Interviewer: What chemical problem does this site on the HNH nuclease domain-containing protein from Mycoplasmatota pose?

Designer: It is mostly strands and loops, mixing aromatic and aliphatic side chains with charges and backbone groups. A binder must cover the greasy parts without stranding the polar ones. The structures and binding outcomes here are all predictions, with no measured affinities behind them.

Interviewer: The target sequence is: MALINQKKAMEIWEFWLGNKTEDKDFAGRRIVKSAYNVRNSVCGWNIDHLIPITKGGKTTYGNCYPINIKTNEIKADQTTWTDNNTRWQVQKIEPTEYENSDGSTSLVKTYNYIPIDQD

The starting minibinder is: SLAARRRRRRLRRVARFRRLLARHPDVSSQSKRILIYLVPKALRAQDGESSSDSDGSGESAAAVFRRMRRFASKLPESASEEVSAFLRRVQ

Computed backbone of the complex, before any changes:
């Protein structure tokens, strides 16, 4: 299983965030594009596999999203967890369609971090 | 048909919601993705229609609206107010 390298991480960033140089992840933690894998930064980020590789998750745009390193450490390999006073669950959502560089179209299973009830 | 009329109304409400979110660049891209997923789900449940069969199907409209309201309360202030107002209008 190959780790995501910087080139792939930037492709995933651009796919979801376009030309933005910063944003916040689903839990509200800052992410800055130039801080990829900068673990000693409050805005460092890496790529999360929403469904973990060990549970059959694939490295696709629908299963990969940039999140703050602390957010990733809290989520770890969980598909239901608590962060920032919110209960989160990975849920399948509508598939994502996108155009490849050769003009063809891809349709990929897509997941998202969905807030669920705590109580 | 009645079902087709409900679907068209739902699609208009979703389109209006997308325009609402577009007016708030201070809301993160991921927060917008979450809400754009939840609003149609809640409206379909309210109309008595099945959602996707693999993603928490069977959740009541009230439960989805409650989750959306809780999430909306954590958005930047002006977005939180507008999203909450939208949710009150369509529920």
């Amino acid at each position: 299983m190959a780790l995501i390298n910087q080139k792939k991480a930037m492709e995933i960033w651009e796919f979801w965030l376009g030309n933005k140089t910063e944003d916040k992840d689903f839990a509200g933690r800052r992410i800055v594009k130039s801080a990829y894998n900068v673990r000693n930064s409050v805005c460092g980020w890496n790529i999360d596999h929403l469904i973990p590789i060990t549970k059959g998750g694939k490295t696709t745009y629908g299963n990969c999203y940039p999140i703050n390193i602390k957010t990733n450490e809290i989520k770890a390999d969980q598909t239901t967890w608590t962060d920032n006073n919110t209960r989160w669950q990975v849920q399948k959502i509508e598939p994502t369609e996108y155009e490849n560089s050769d003009g063809s179209t891809s349709l990929v299973k897509t997941y998202n971090y969905i807030p669920i009830d705590q109580d | 048909s009645l079902a087709a009329r409900r679907r068209r109304r739902r699609l208009r409400r979703v389109a209006r919601f997308r325009r609402l979110l577009a007016r708030h660049p201070d809301v993160s891209s991921q927060s917008k993705r979450i809400l754009i997923y939840l609003v149609p789900k809640a409206l379909r449940a309210q109309d008595g229609e099945s959602s996707s069969d693999s993603d928490g199907s069977g959740e009541s409209a009230a439960a989805v609206f409650r989750r959306m309201r809780r999430f909306a309360s954590k958005l930047p202030e002006s977005a939180s107010e507008e999203v909450s107002a939208f949710l009150r209008r369509v529920q």

The first mutant combines S29T and K32A. Binder S29 hydrogen-bonds to target K20 and D23, while K32 has no steady partner.

Designer: It is predicted to bind more weakly than the start, with no reliable placement on the target. Either substitution could be responsible, and neither is kept.

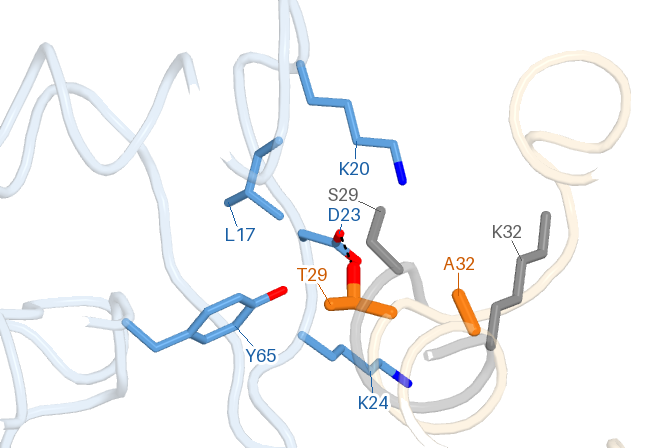
S29T and K32A near target K20 and D23, with old side chains gray, new ones orange and target residues blue. Dashes in these pictures mark polar contacts in a single prediction; only those that persist from model to model count as bonds in the text.

Interviewer: What about Y37R with L38I? Binder Y37 rests on target I93 and I114, and L38 grazes I114 and P115.

Designer: Predicted affinity falls sharply, and the binding arrangement becomes uncertain. Arginine's charge may suit those isoleucines poorly, though L38I could contribute. The start stays.

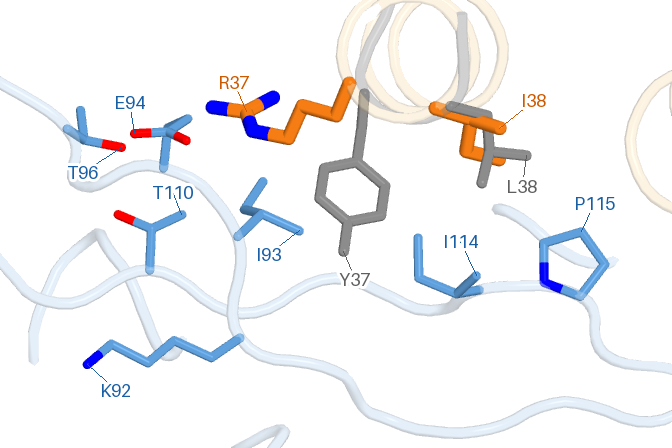
Y37R and L38I, overlaid on the earlier pose, near target I93, I114 and P115.

Interviewer: And S31Q, where the serine makes no steady contact?

Designer: Predicted affinity rises, making this the best design so far. Q31 reaches target F26, while binder S28 and Q30 gain hydrogen bonds to the target backbone. The longer side chain may help seat this end of helix 2.

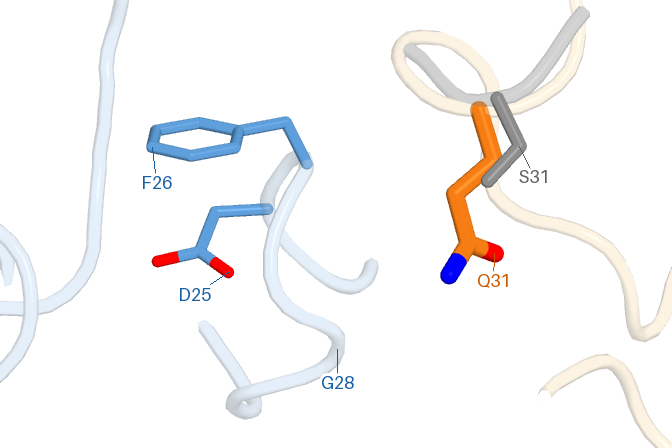
S31Q beside target D25, F26 and G28.

Interviewer: Next come S29W and R70H. S29 bonds to target K20 and D23, and R70 forms a salt bridge with target D117.

Designer: The mutant is predicted to bind much more weakly and is dropped. Its placement is unreliable. Tryptophan may crowd the serine's polar niche, and histidine, being mostly neutral, is a poor salt-bridge partner.

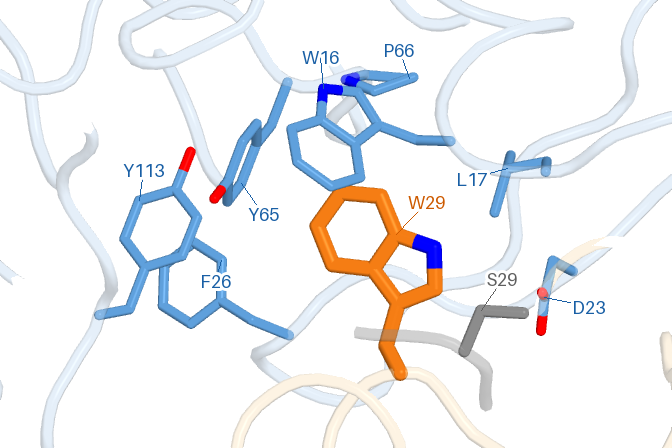
S29W near target W16, L17 and D23.

Interviewer: How about Q30L, S54T and R67M? Q30 touches target D25, F26 and Y65 and bonds to the F26 and P66 backbone. S54 touches target K92. R67 bonds to the target's P115 backbone and contacts I116 and D117.

Designer: Predicted affinity falls, so none is kept. L30 and M67 make nonpolar contacts but lose those hydrogen bonds, and T54 disengages. Leaving backbone groups unpaired is a plausible cost.

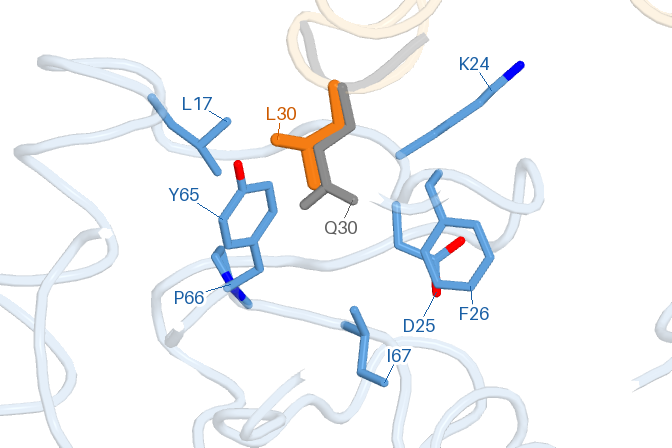
Q30L among target L17, D25, F26 and Y65.

Interviewer: Then R67T with R88E? R67 has those same contacts, and binder R88 has no steady ones.

Designer: This mutant is predicted to bind more tightly, and both substitutions carry forward. T67 sits against target P115 and I116 and bonds to the D117 backbone, while binder A63 also meets D117. Threonine may fit this edge compactly. E88 has no partner but could help by reducing the binder's positive charge.

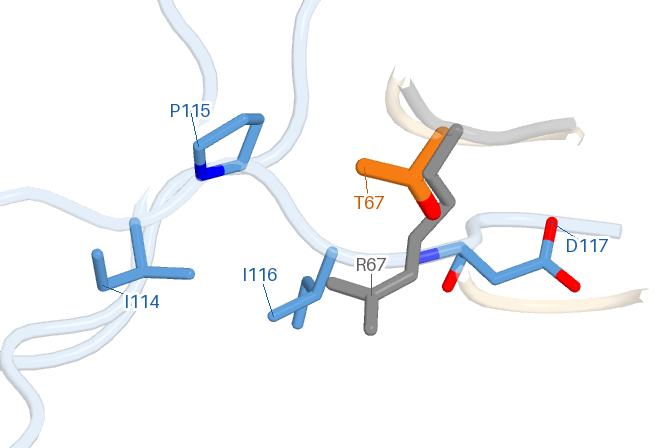
R67T beside target P115, I116 and D117.

Interviewer: What follows from S28I and R66E? S28 touches target K24 and bonds to its backbone, and R66 pairs with target D117.

Designer: Predicted affinity falls steeply, with no dependable arrangement, so both are discarded. Isoleucine lacks serine's hydroxyl, and glutamate probably repels D117.

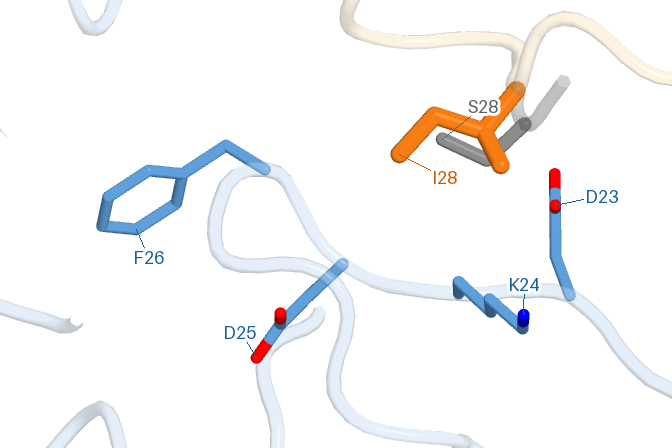
S28I near target D23 and K24.

Interviewer: Consider Q31Y, G56D and E59A. Q31 touches target F26, G56 has no steady partner, and E59 brushes target I116 and D117.

Designer: It is predicted to bind more weakly and is set aside. Y31 keeps F26 and bonds to the target's G28 backbone, but binder S28 loses its K24 bond and F71 leaves P115. The ring may shift the binder, although the other substitutions cloud that reading.

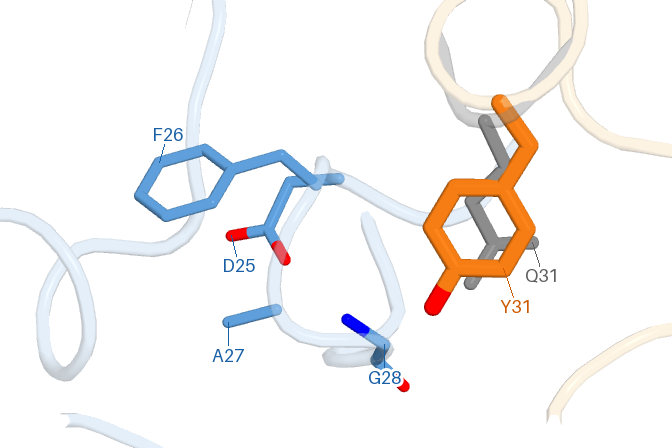
Q31Y beside target F26 and G28.

Interviewer: Now S29T with Y37I. S29 still bonds to target K20 and D23, and Y37 covers target I93 and I114.

Designer: Predicted affinity rises, and both enter the best design so far. T29 preserves the hydrogen bonds and adds contact with target L17, while I37 touches I93, N112 and I114. Both seem to add useful nonpolar contact. Threonine is evidently tolerated here, so the first mutant's loss may reflect K32A or the different background.

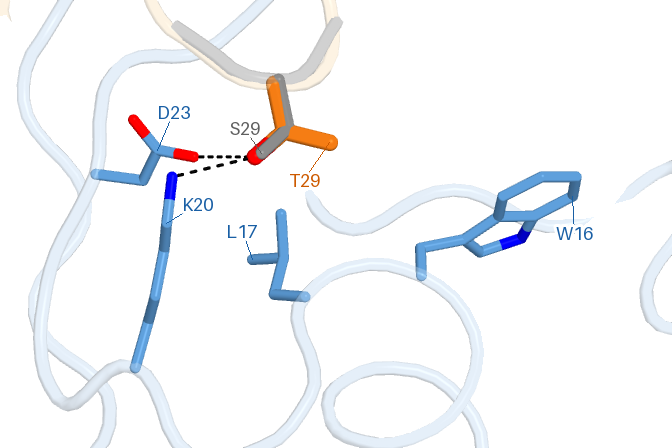
S29T near target L17, K20 and D23.

Interviewer: And F71L alone? The phenylalanine lies against target W88 and P115.

Designer: The mutant is predicted to bind far more weakly, so F71 stays. Leucine only skims W88, and binder S28 and K74 lose hydrogen bonds. This patch seems to need the ring's broad face.

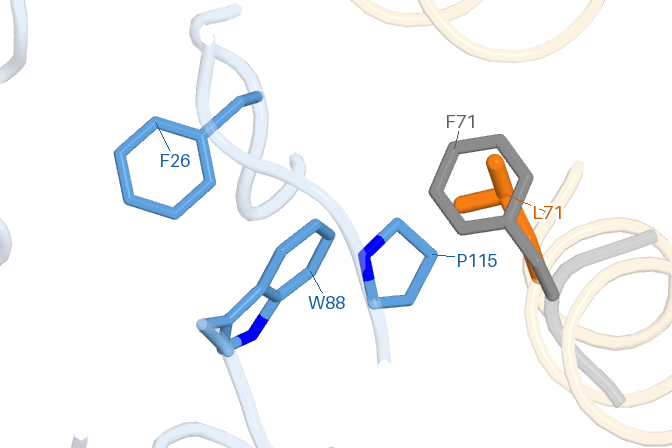
F71L near target W88 and P115.

Interviewer: What about Q30W, I34Y and F71V? Q30 bonds to the target's F26 and P66 backbone, while I34 and F71 share target W88 and P115.

Designer: Predicted affinity falls a long way, the placement is unresolved, and all are dropped. The larger rings may clash, and valine probably underfills the space that leucine already covered poorly.

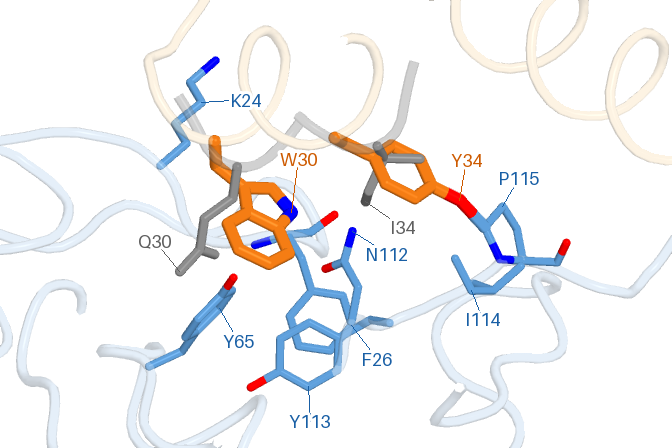
Q30W and I34Y near target F26, Y65 and P115.

Interviewer: And Q30K alone, at that glutamine beside target D25 and F26?

Designer: It is predicted to bind much more weakly, without a trustworthy arrangement, so Q30 remains. Lysine can donate hydrogen bonds but cannot accept them. The amide's ability to do both likely matters, which also fits the leucine and tryptophan mutants.

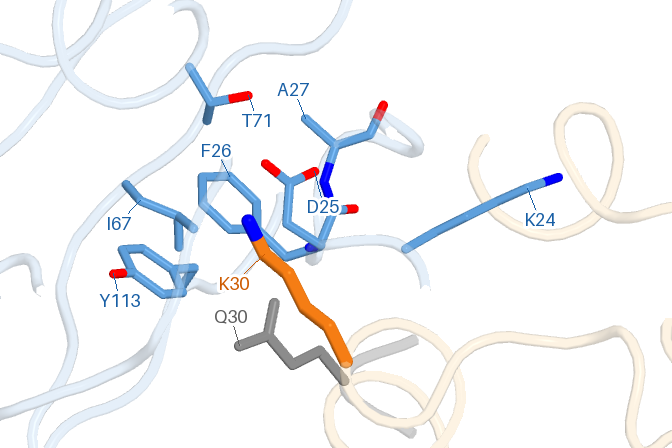
Q30K, overlaid on the earlier pose, near target D25 and F26.

Interviewer: Next are P40K, K41R and S54V. K41 brushes target Q91, and the others have no steady partners now.

Designer: Predicted affinity rises, and all three are kept. R41 hydrogen-bonds to Q91, V54 settles against target I93 and E94, and K40 stays free. Binder R33 bonds to N112, R44 pairs with E94, and D55 joins K92 backbone to backbone. This wider footprint apparently outweighs contacts lost at binder T67 and K74.

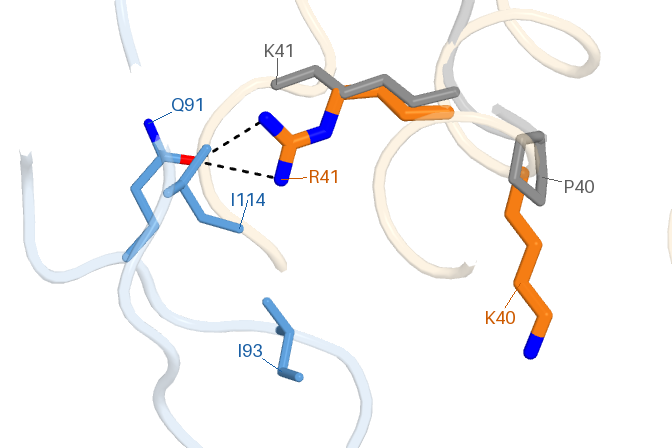
K41R and P40K near target Q91, I93 and I114.

Interviewer: How about S52P, A63S and S84A, where none of the old residues has a steady contact?

Designer: Predicted affinity is essentially unchanged, so they are not adopted. P52 meets target E94 and binder D53 engages I93 and E94, but V54's contacts and R44's salt bridge go. The loop seems to trade one grip for another.

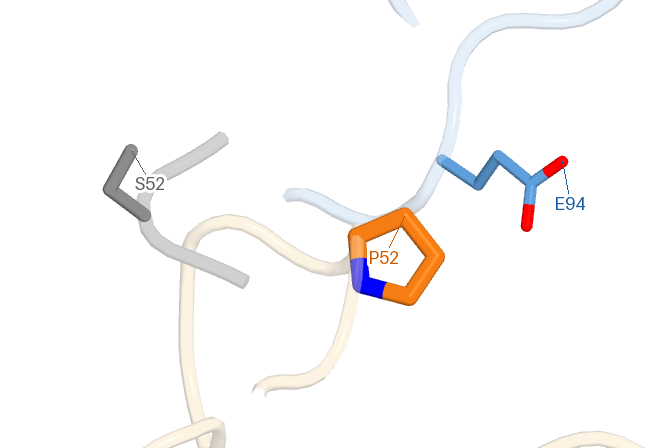
S52P near target E94, with the old binder overlaid on the new pose.

Interviewer: And R41T, replacing the arginine bonded to target Q91?

Designer: This mutant is predicted to bind more weakly, so R41 stays. T41 finds no steady partner, and binder R33 loses its N112 bond. Threonine is probably too short to reach Q91.

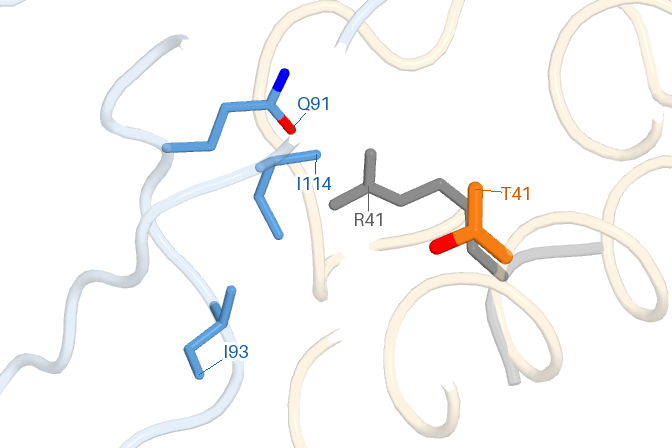
R41T near target Q91 and I93.

Interviewer: What of I37A with D55A? I37 touches target I93, N112 and I114. D55 contacts target Q91 and bonds to the K92 backbone through both its backbone and its side chain.

Designer: Predicted affinity falls, and neither is kept. A37 scarcely reaches I93, while A55 retains the backbone pairing but loses the side-chain bond. Either loss could matter.

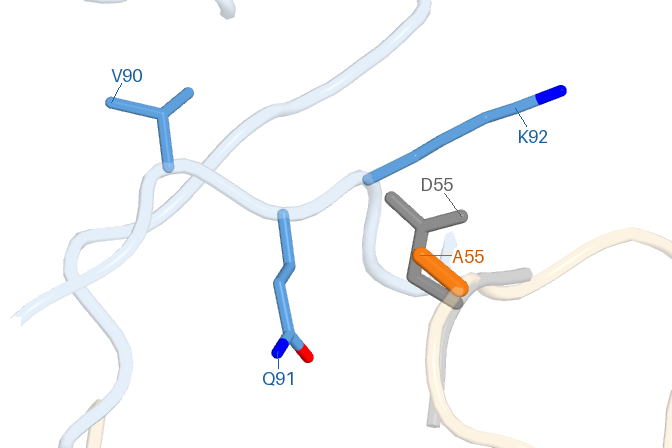
D55A beside target Q91 and K92.

Interviewer: Which design is best overall?

Designer: The one carrying S29T, S31Q, Y37I, P40K, K41R, S54V, R67T and R88E. It is predicted to bind far more tightly than the start, with a confidently modelled interface.

Its sequence is: SLAARRRRRRLRRVARFRRLLARHPDVSTQQKRILIILVKRALRAQDGESSSDVDGSGESAAAVFRTMRRFASKLPESASEEVSAFLERVQ

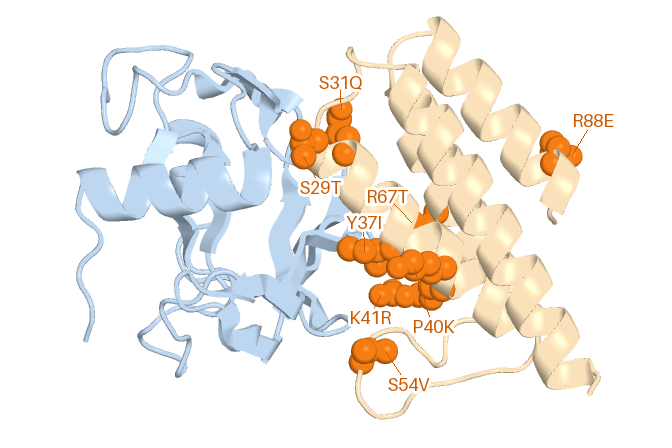
The final complex, target pale blue and binder pale orange, with side chains that differ from the start as orange spheres.

Interviewer: So what does this target want from a binder?

Designer: The predictions favor a hydrophobic center with well-placed polar groups around it. Binder F71, I34 and L38 cover the target's W88 and P115 patch, and I37 covers I93 and I114. Small hydroxyl residues at binder 28 and 29 suit target K24 and D23, and glutamine at 30 pairs with the F26 and P66 backbone. Q31 helped when introduced, though its F26 contact is not steady in the final model.

At the edges, they favor arginines at binder 41 for target Q91, 44 for E94, and 66 and 70 for D117, with the V54 and D55 loop lying along target Q91 to E94.

The clearest things to avoid are shrinking F71, putting lysine at 30 and shortening R41. Combined substitutions also argue, less certainly, against bulk at 28 to 30, charge or alanine at 37, and an acid facing target D117.